The target is glutathione peroxidase from Digenea.

Target sequence: MKHGSELLLTLALCLTPAMILSCTHTASKQRTIYDFVANDIDGNPVNLSRYQGKVCIIVNQLFNQHVADGFCVLAFPSNQFFNQEPGTNKQIKQHVTSMYNVTFDLFEKIDVNGRNAHPLYEFLKSEKYGFFLTSRIETNFVKFLIDRSGKPYGRYSILTSPMMMLNDIQYLLNQ

Starting minibinder sequence: MTIDDMSPEEFEVQLGNYYVFFSDLIEDGEKSREEVLADIRAIIRANPDNPKIQDMLGRLVAEFSQ

In silico complex, binder last:
Amino acid sequence: MKHGSELLLTLALCLTPAMILSCTHTASKQRTIYDFVANDIDGNPVNLSRYQGKVCIIVNQLFNQHVADGFCVLAFPSNQFFNQEPGTNKQIKQHVTSMYNVTFDLFEKIDVNGRNAHPLYEFLKSEKYGFFLTSRIETNFVKFLIDRSGKPYGRYSILTSPMMMLNDIQYLLNQ
Amino acid sequence: MTIDDMSPEEFEVQLGNYYVFFSDLIEDGEKSREEVLADIRAIIRANPDNPKIQDMLGRLVAEFSQ
């Protein structure tokens, strides 16, 4: 079975200069999380390109994950899963600031499914399907692992082995 | 958090999340009831030594088999 990149290269080599440019432009264009803006917990817009070079987890719940330097957790609270994050952004912030060992960057509460889903989550869902061959987010502890170039690498649920996710994190940190 | 870390209370919440998730897939026509059952059973079969996966997903099979 042929690689997608090998097929694109083969087609480009057989085409006119204009068709080759179109093929290579289409094949080389890639979206990353750095193309998106999201509001932090205070409502201030944050360009996610500030995370360039870091391995990130994006998660739809308050989530502490302490790993080595060069690693970040971006937490987007969501109330779409049995009201598991019921507080206002101010109440969520007050709760978080009382925690001693917070290891995540806190963002505004958002929708992750449905017509009002945040554009970042529409992107993440389009790039990484869950086990059930659907993009829809199944619970409040779904995690997206992002490599140092801002590309989604993996998606993990509450059913995923914790060792698998930690091994993937360590692999990306070593790149 | 994973299923192995959950309190009994959190386990029931997440079971409810999966029930709604699968019910919505069926209602919206994205998957048939038969496809949902097959997917759930595949996970059960892949995790024979995880009693919490067996319990949660076995209960979902019972719900969608009616």

All structures and binding effects described here are predicted by computer, not measured in a laboratory.

Q: The binder's loop residue E30 hydrogen-bonds to target T134 and forms a salt bridge with target R136. For predicted binding, is swapping E to A at position 30 an upgrade or a downgrade?

A: Neither; a sideways move, so the starting design stays. A30 makes no steady contact, and binder L25 loses touch with R136. The glutamate's polar bonds seem dispensable, perhaps because water competes for them.

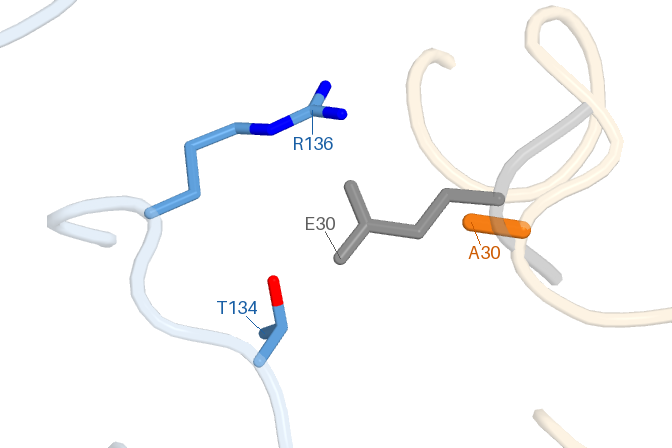
E to A at position 30 near target T134 and R136, with the old side chain gray, the new one orange and target residues blue. These views use one predicted model apiece and draw its polar contacts as dashes; some don't hold up in repeat predictions, and the text doesn't count them.

Q: Binder I3 makes a backbone hydrogen bond to target I158. In helix 1, E10 grazes target Q84, N140 and F141, while Q14 hydrogen-bonds to N140 and rests on I158. Would I to L at position 3, E to S at 10 and Q to H at 14 be a predicted gain or loss?

A: Neither one, and the starting design stays. L3 lies against target I158 and L159 without the backbone bond, S10 has no steady partner, and H14 and binder N17 hydrogen-bond to target T139. The changes may simply offset each other.

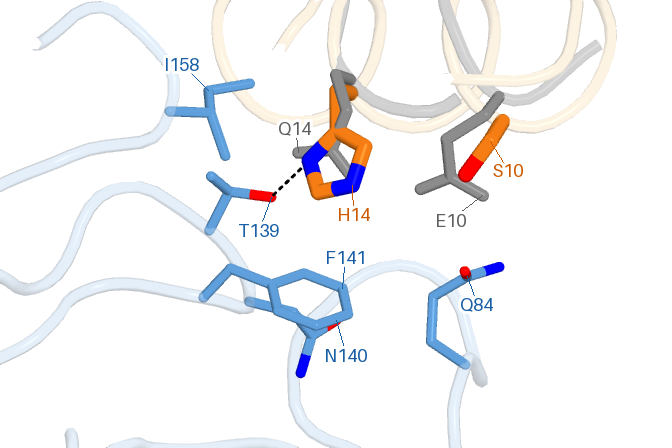
Q to H at position 14 and E to S at 10, with target Q84, T139, N140, F141 and I158.

Q: Binder Q14 touches target N140 and I158, and E30 bonds to target T134 and R136. Should Q to W at position 14 with E to H at 30 be considered a gain-of-binding variant in the model?

A: No, it loses heavily and has no reliable modelled pose. Since position 30 tolerated alanine, crowding by the tryptophan is a plausible cause, though neither swap is tested alone.

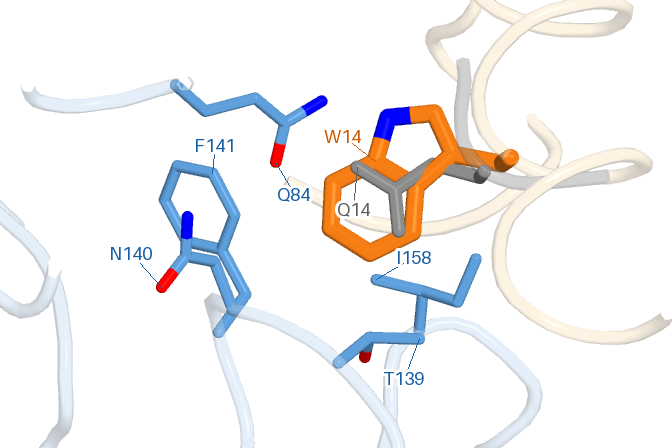
Q to W at position 14, with target T139, N140, F141 and I158.

Q: In helix 1, binder V13 rests on target F82 and Q84, and N17 on target F81, F82 and T139. Are V to L at position 13 and N to D at 17 a predicted upgrade or downgrade?

A: An upgrade, and this becomes the best design so far. L13 meets target F82 and N83, while D17 keeps the old contacts and adds a hydrogen bond to the F82 backbone. Binder V20 also reaches F82, and Q14 switches its hydrogen bond to target T139. A longer nonpolar side chain and a strong hydrogen-bond acceptor probably suit this aromatic loop, but their contributions cannot be separated.

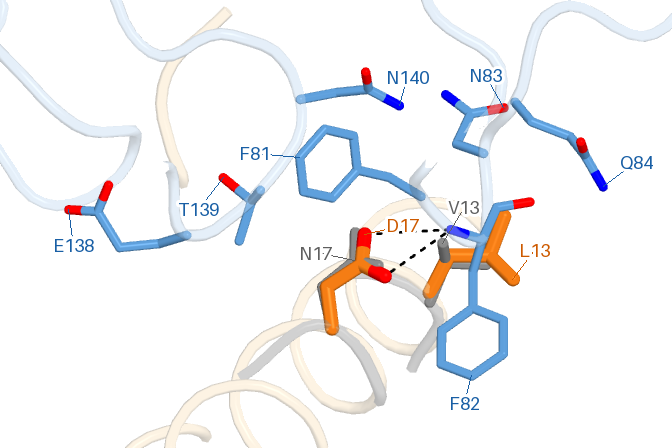
N to D at position 17 and V to L at 13, with target F81, F82, N83 and T139.

Q: Binder I3 bonds to the backbone of target I158, F21 lies across target F132, T134, R136 and E138, and D24 brushes R136. Would I to E at position 3, F to M at 21 and D to L at 24 be a computed gain or loss?

A: A large loss, with no dependable placement on the target. Removing a broadly engaged ring or putting charge beside nonpolar I158 could each be responsible.

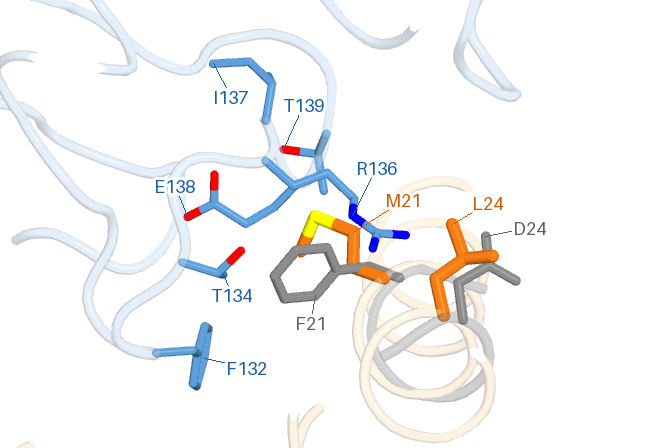
F to M at position 21 and D to L at 24, overlaid on the earlier pose, with target F132, T134, R136 and E138.

Q: Binder Y18, in helix 1, sits against target E138, T139, I158 and L159. Is Y to V at position 18 predicted to be a gain-of-binding variant?

A: No, it loses a great deal. V18 only skims T139 and I158, and binder F21 shifts from target F132 and T134 toward F131. Valine is probably too short to span the two target loops as the ring does.

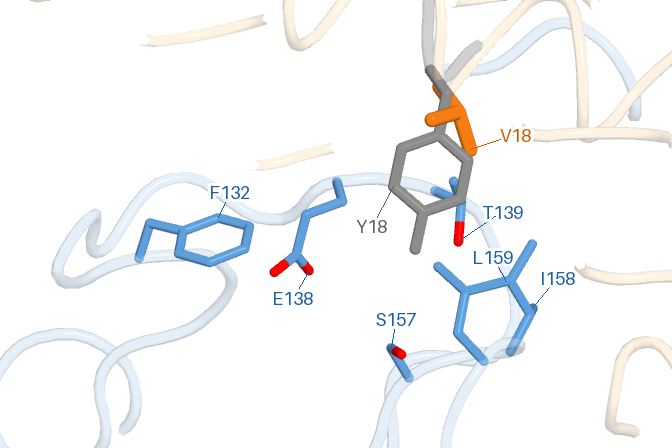
Y to V at position 18, with target E138, T139, I158 and L159.

Q: Binder D24, in helix 1, only brushes target R136. For modelled binding, is D to Y at position 24 an upgrade or a downgrade?

A: A downgrade. Y24 does settle against R136, but binder D28 loses its salt bridge there, and binder F21 and E30 lose their packing and hydrogen bond, respectively, with target T134. The ring seems to disrupt more than it adds, and it removes a negative charge near the arginine.

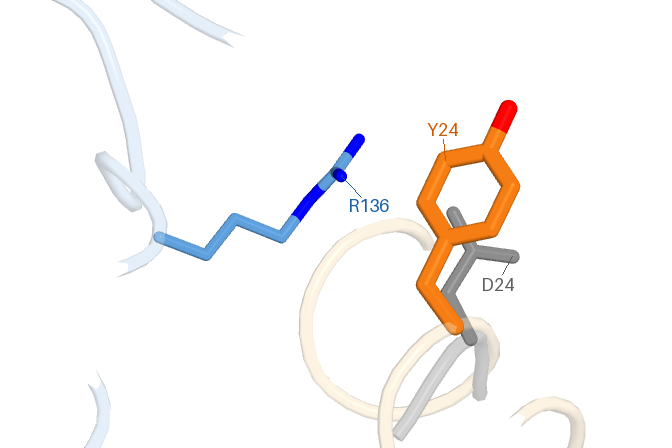
D to Y at position 24, with target R136.

Q: Binder D17 hydrogen-bonds to the target F82 backbone, and Y18 contacts target E138, T139, I158 and L159. Would D to V at position 17 with Y to Q at 18 be a predicted gain or loss?

A: A large loss. V17 keeps its neighbours but cannot make the bond. Q18 hydrogen-bonds to the E138 backbone but gives up the ring's packing. The result fits a need for bulk at 18, although both swaps may contribute.

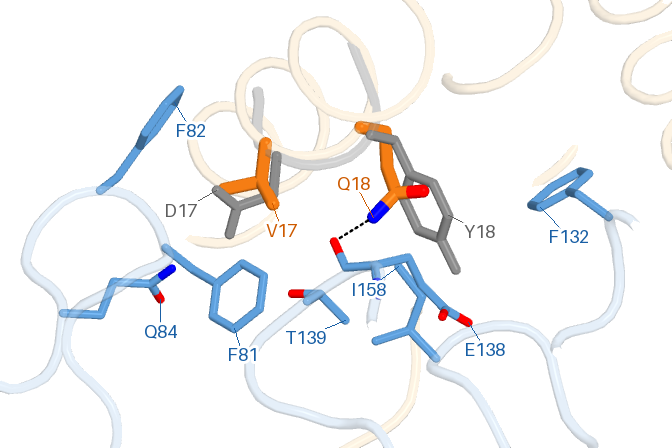
D to V at position 17 and Y to Q at 18, with target F81, F82, E138, T139 and I158.

Q: Binder F22 in helix 1 and D39 in helix 2 both touch target F132. Should F to W at position 22 with D to H at 39 be expected to gain binding?

A: No, it loses badly. H39 still meets F132, but W22 has no steady contact, binder F21 and L-shaped contacts aside from it weaken as F21 and I43 both leave F132, and I43 also leaves target L159. The larger side chains may distort the pocket that holds F132.

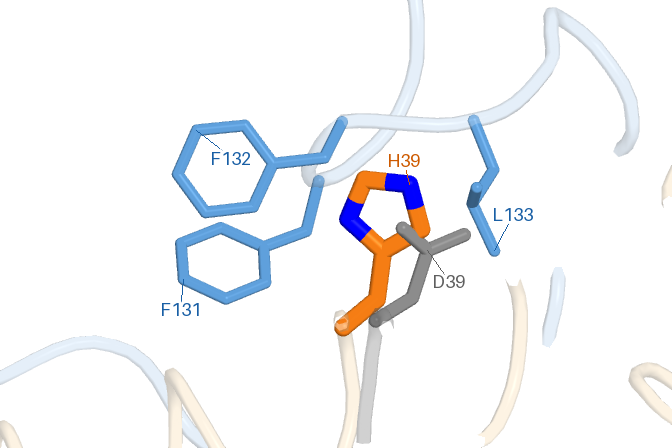
D to H at position 39, with target F131, F132 and L133.

Q: Binder M6, in the N-terminal loop, rests on target I158. Is M to F at position 6 a computed upgrade or downgrade?

A: An upgrade, carried forward into the best design so far. F6 keeps I158 and also reaches target F141, while binder Y18 picks up target F132 and F21 picks up I137. The broad, rigid ring probably covers this nonpolar patch better than flexible methionine, even though binder Q14 loses its bond to target T139.

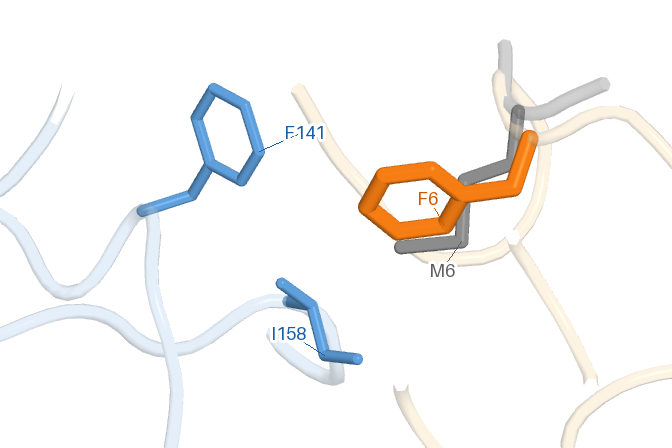
M to F at position 6, with target F141 and I158.

Q: Binder G16 grazes target F82, Y18 contacts target F132, E138, T139, I158 and L159, and E63 in helix 3 has no steady partner. Would G to D at position 16, Y to F at 18 and E to K at 63 be a modelled gain or loss?

A: A loss. D16 touches F82, F18 keeps all the tyrosine's partners except F132, and binder I53 leaves L159. Charge against a phenylalanine or the missing hydroxyl might be costly, but no swap is isolated.

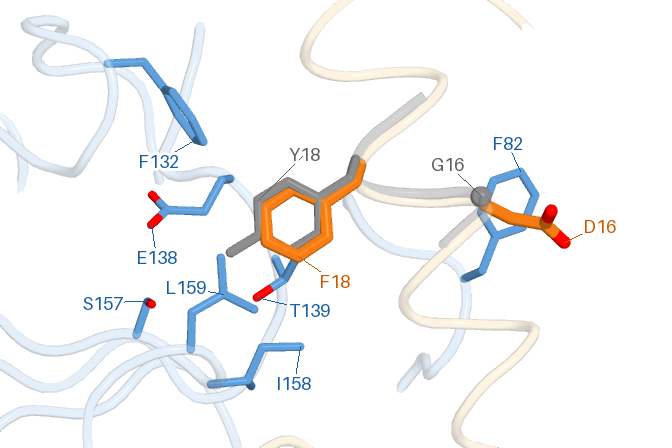
Y to F at position 18 and G to D at 16, with target F82, F132, E138, I158 and L159.

Q: Binder M1 rests on target F141 and makes a backbone hydrogen bond to K143. F6 covers target F141 and I158, and F21 spans the loop from target F132 to E138. Are M to I at position 1, F to E at 6 and F to I at 21 predicted to gain binding?

A: No, they lose heavily, leaving no trustworthy pose. Likely causes are the charge on the nonpolar patch and the removal of aromatic rings from separate parts of the interface.

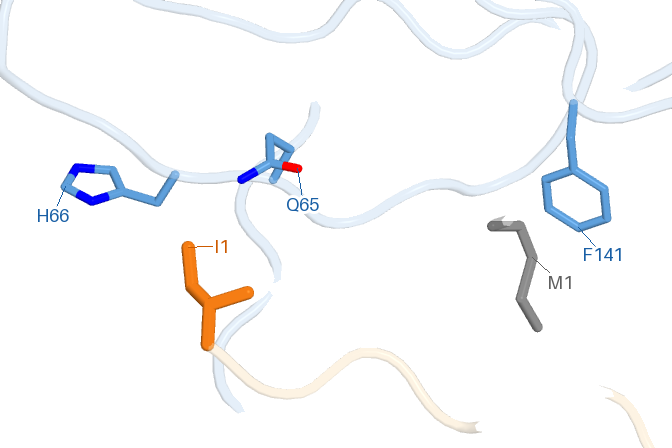
M to I at position 1, overlaid on the earlier pose, with target Q65, H66 and F141.

Q: Binder Y18 bridges the target loops carrying T139 and I158, L25 touches target T134, and D28 pairs with target R136. Are Y to F at position 18, L to D at 25 and D to G at 28 a predicted upgrade or downgrade?

A: A steep downgrade. D25 takes over the salt bridge and G28 has no steady contact. F18 trades target F132 for F131, and binder F21 and F22 also leave F132. The relocated salt bridge apparently cannot offset the lost packing, and glycine may loosen the helix.

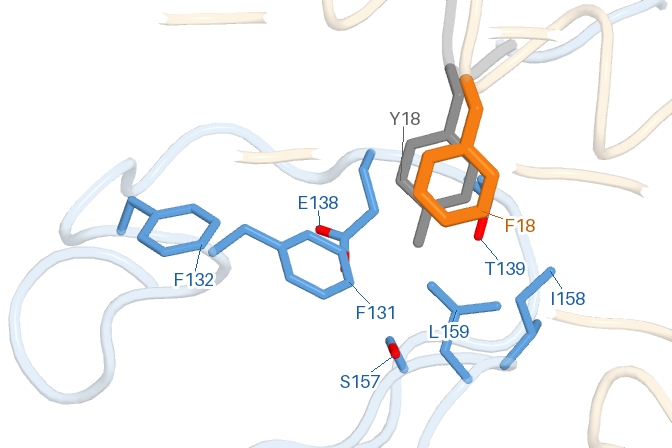
Y to F at position 18, with target F131, F132, E138, I158 and L159.

Q: Binder G16 skims target F82, D17 bonds to its backbone, and K52 in helix 3 has no steady contact. Would G to K at position 16, D to N at 17 and K to Q at 52 be a computed gain or loss?

A: A loss. K16 touches F82, N17 bonds to target N140 instead, and binder L13 leaves target F82 and N83. This is consistent with aspartate helping to anchor that loop, though the lysine could also displace it.

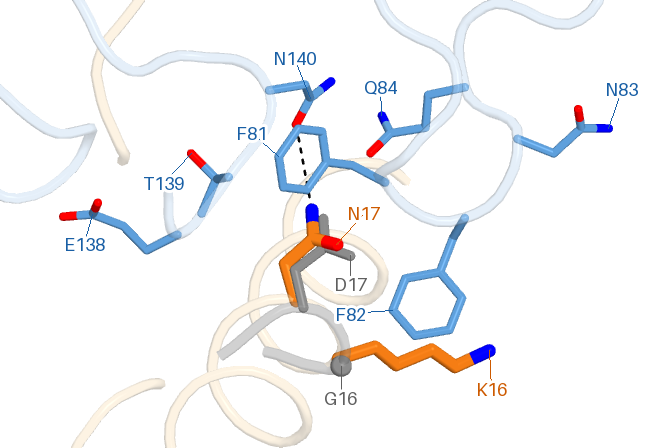
D to N at position 17 and G to K at 16, with target F81, F82, N83 and N140.

Q: Neither binder E10 in helix 1 nor K52 in helix 3 steadily touches the target. Should E to Q at position 10 with K to R at 52 be considered a gain-of-binding variant in the model?

A: No, it loses binding. Q10 just brushes target N83, and R52 remains without a partner. The contacts do not explain the decline.

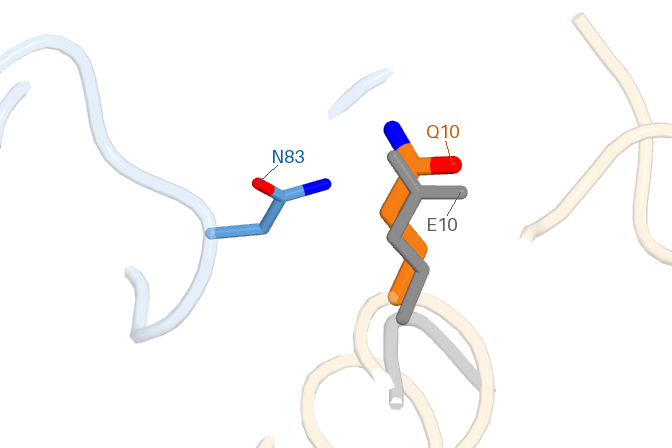
E to Q at position 10, with target N83.

Q: Binder Q14 rests on target I158, F22 on target F132, and I43 in helix 2 on target F131, F132 and L159. Are Q to A at position 14, F to L at 22 and I to L at 43 a predicted upgrade or downgrade?

A: An upgrade, and all are kept. A14 only grazes target T139 and I158, L22 holds F132, and L43 holds F131 and F132. Binder I40 now reaches F132, T2 reaches I158 and I3 reaches L159, while a few other contacts lapse. Trimming bulk may let the surfaces fit more closely, but no swap earns individual credit.

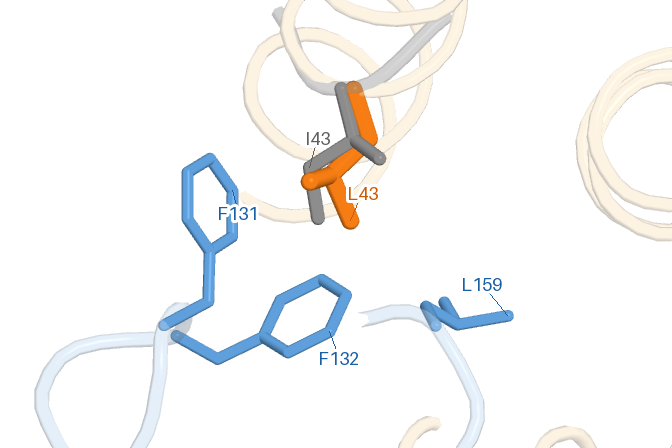
I to L at position 43, with target F131, F132 and L159.

That variant is the best overall, with a confidently modelled interface and far better predicted binding than the start. It carries F6, L13, A14, D17, L22 and L43.

Final sequence: MTIDDFSPEEFELALGDYYVFLSDLIEDGEKSREEVLADIRALIRANPDNPKIQDMLGRLVAEFSQ

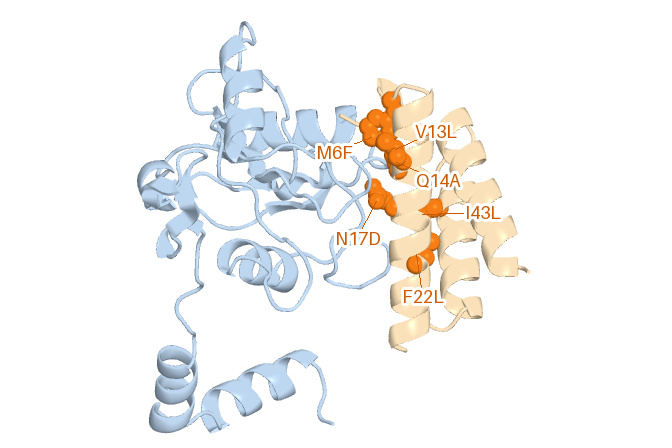
The final complex, with the target pale blue, the binder pale orange and the side chains changed from the start as orange spheres.

The predictions favor a binder that covers this target's nonpolar loop residues. The clearest evidence supports phenylalanine at binder position 6, against target F141 and I158, and a large ring at 18, preferably tyrosine, reaching from target T139 to L159. They also favor keeping F21 across the target's F132 to E138 loop, leucine at 13 and aspartate at 17 against target F82, and leucines at 22 and 43 around target F132, though these were only changed in combinations. Alanine suffices at 14. Near target R136, the favored designs keep binder D24 and D28, while E30 appears optional.

The predictions argue against shrinking position 18 or putting tyrosine at 24. More tentatively, they discourage tryptophan at 14 or 22, charge at 3, 6 or 16, and trading nonpolar packing for a new polar bond.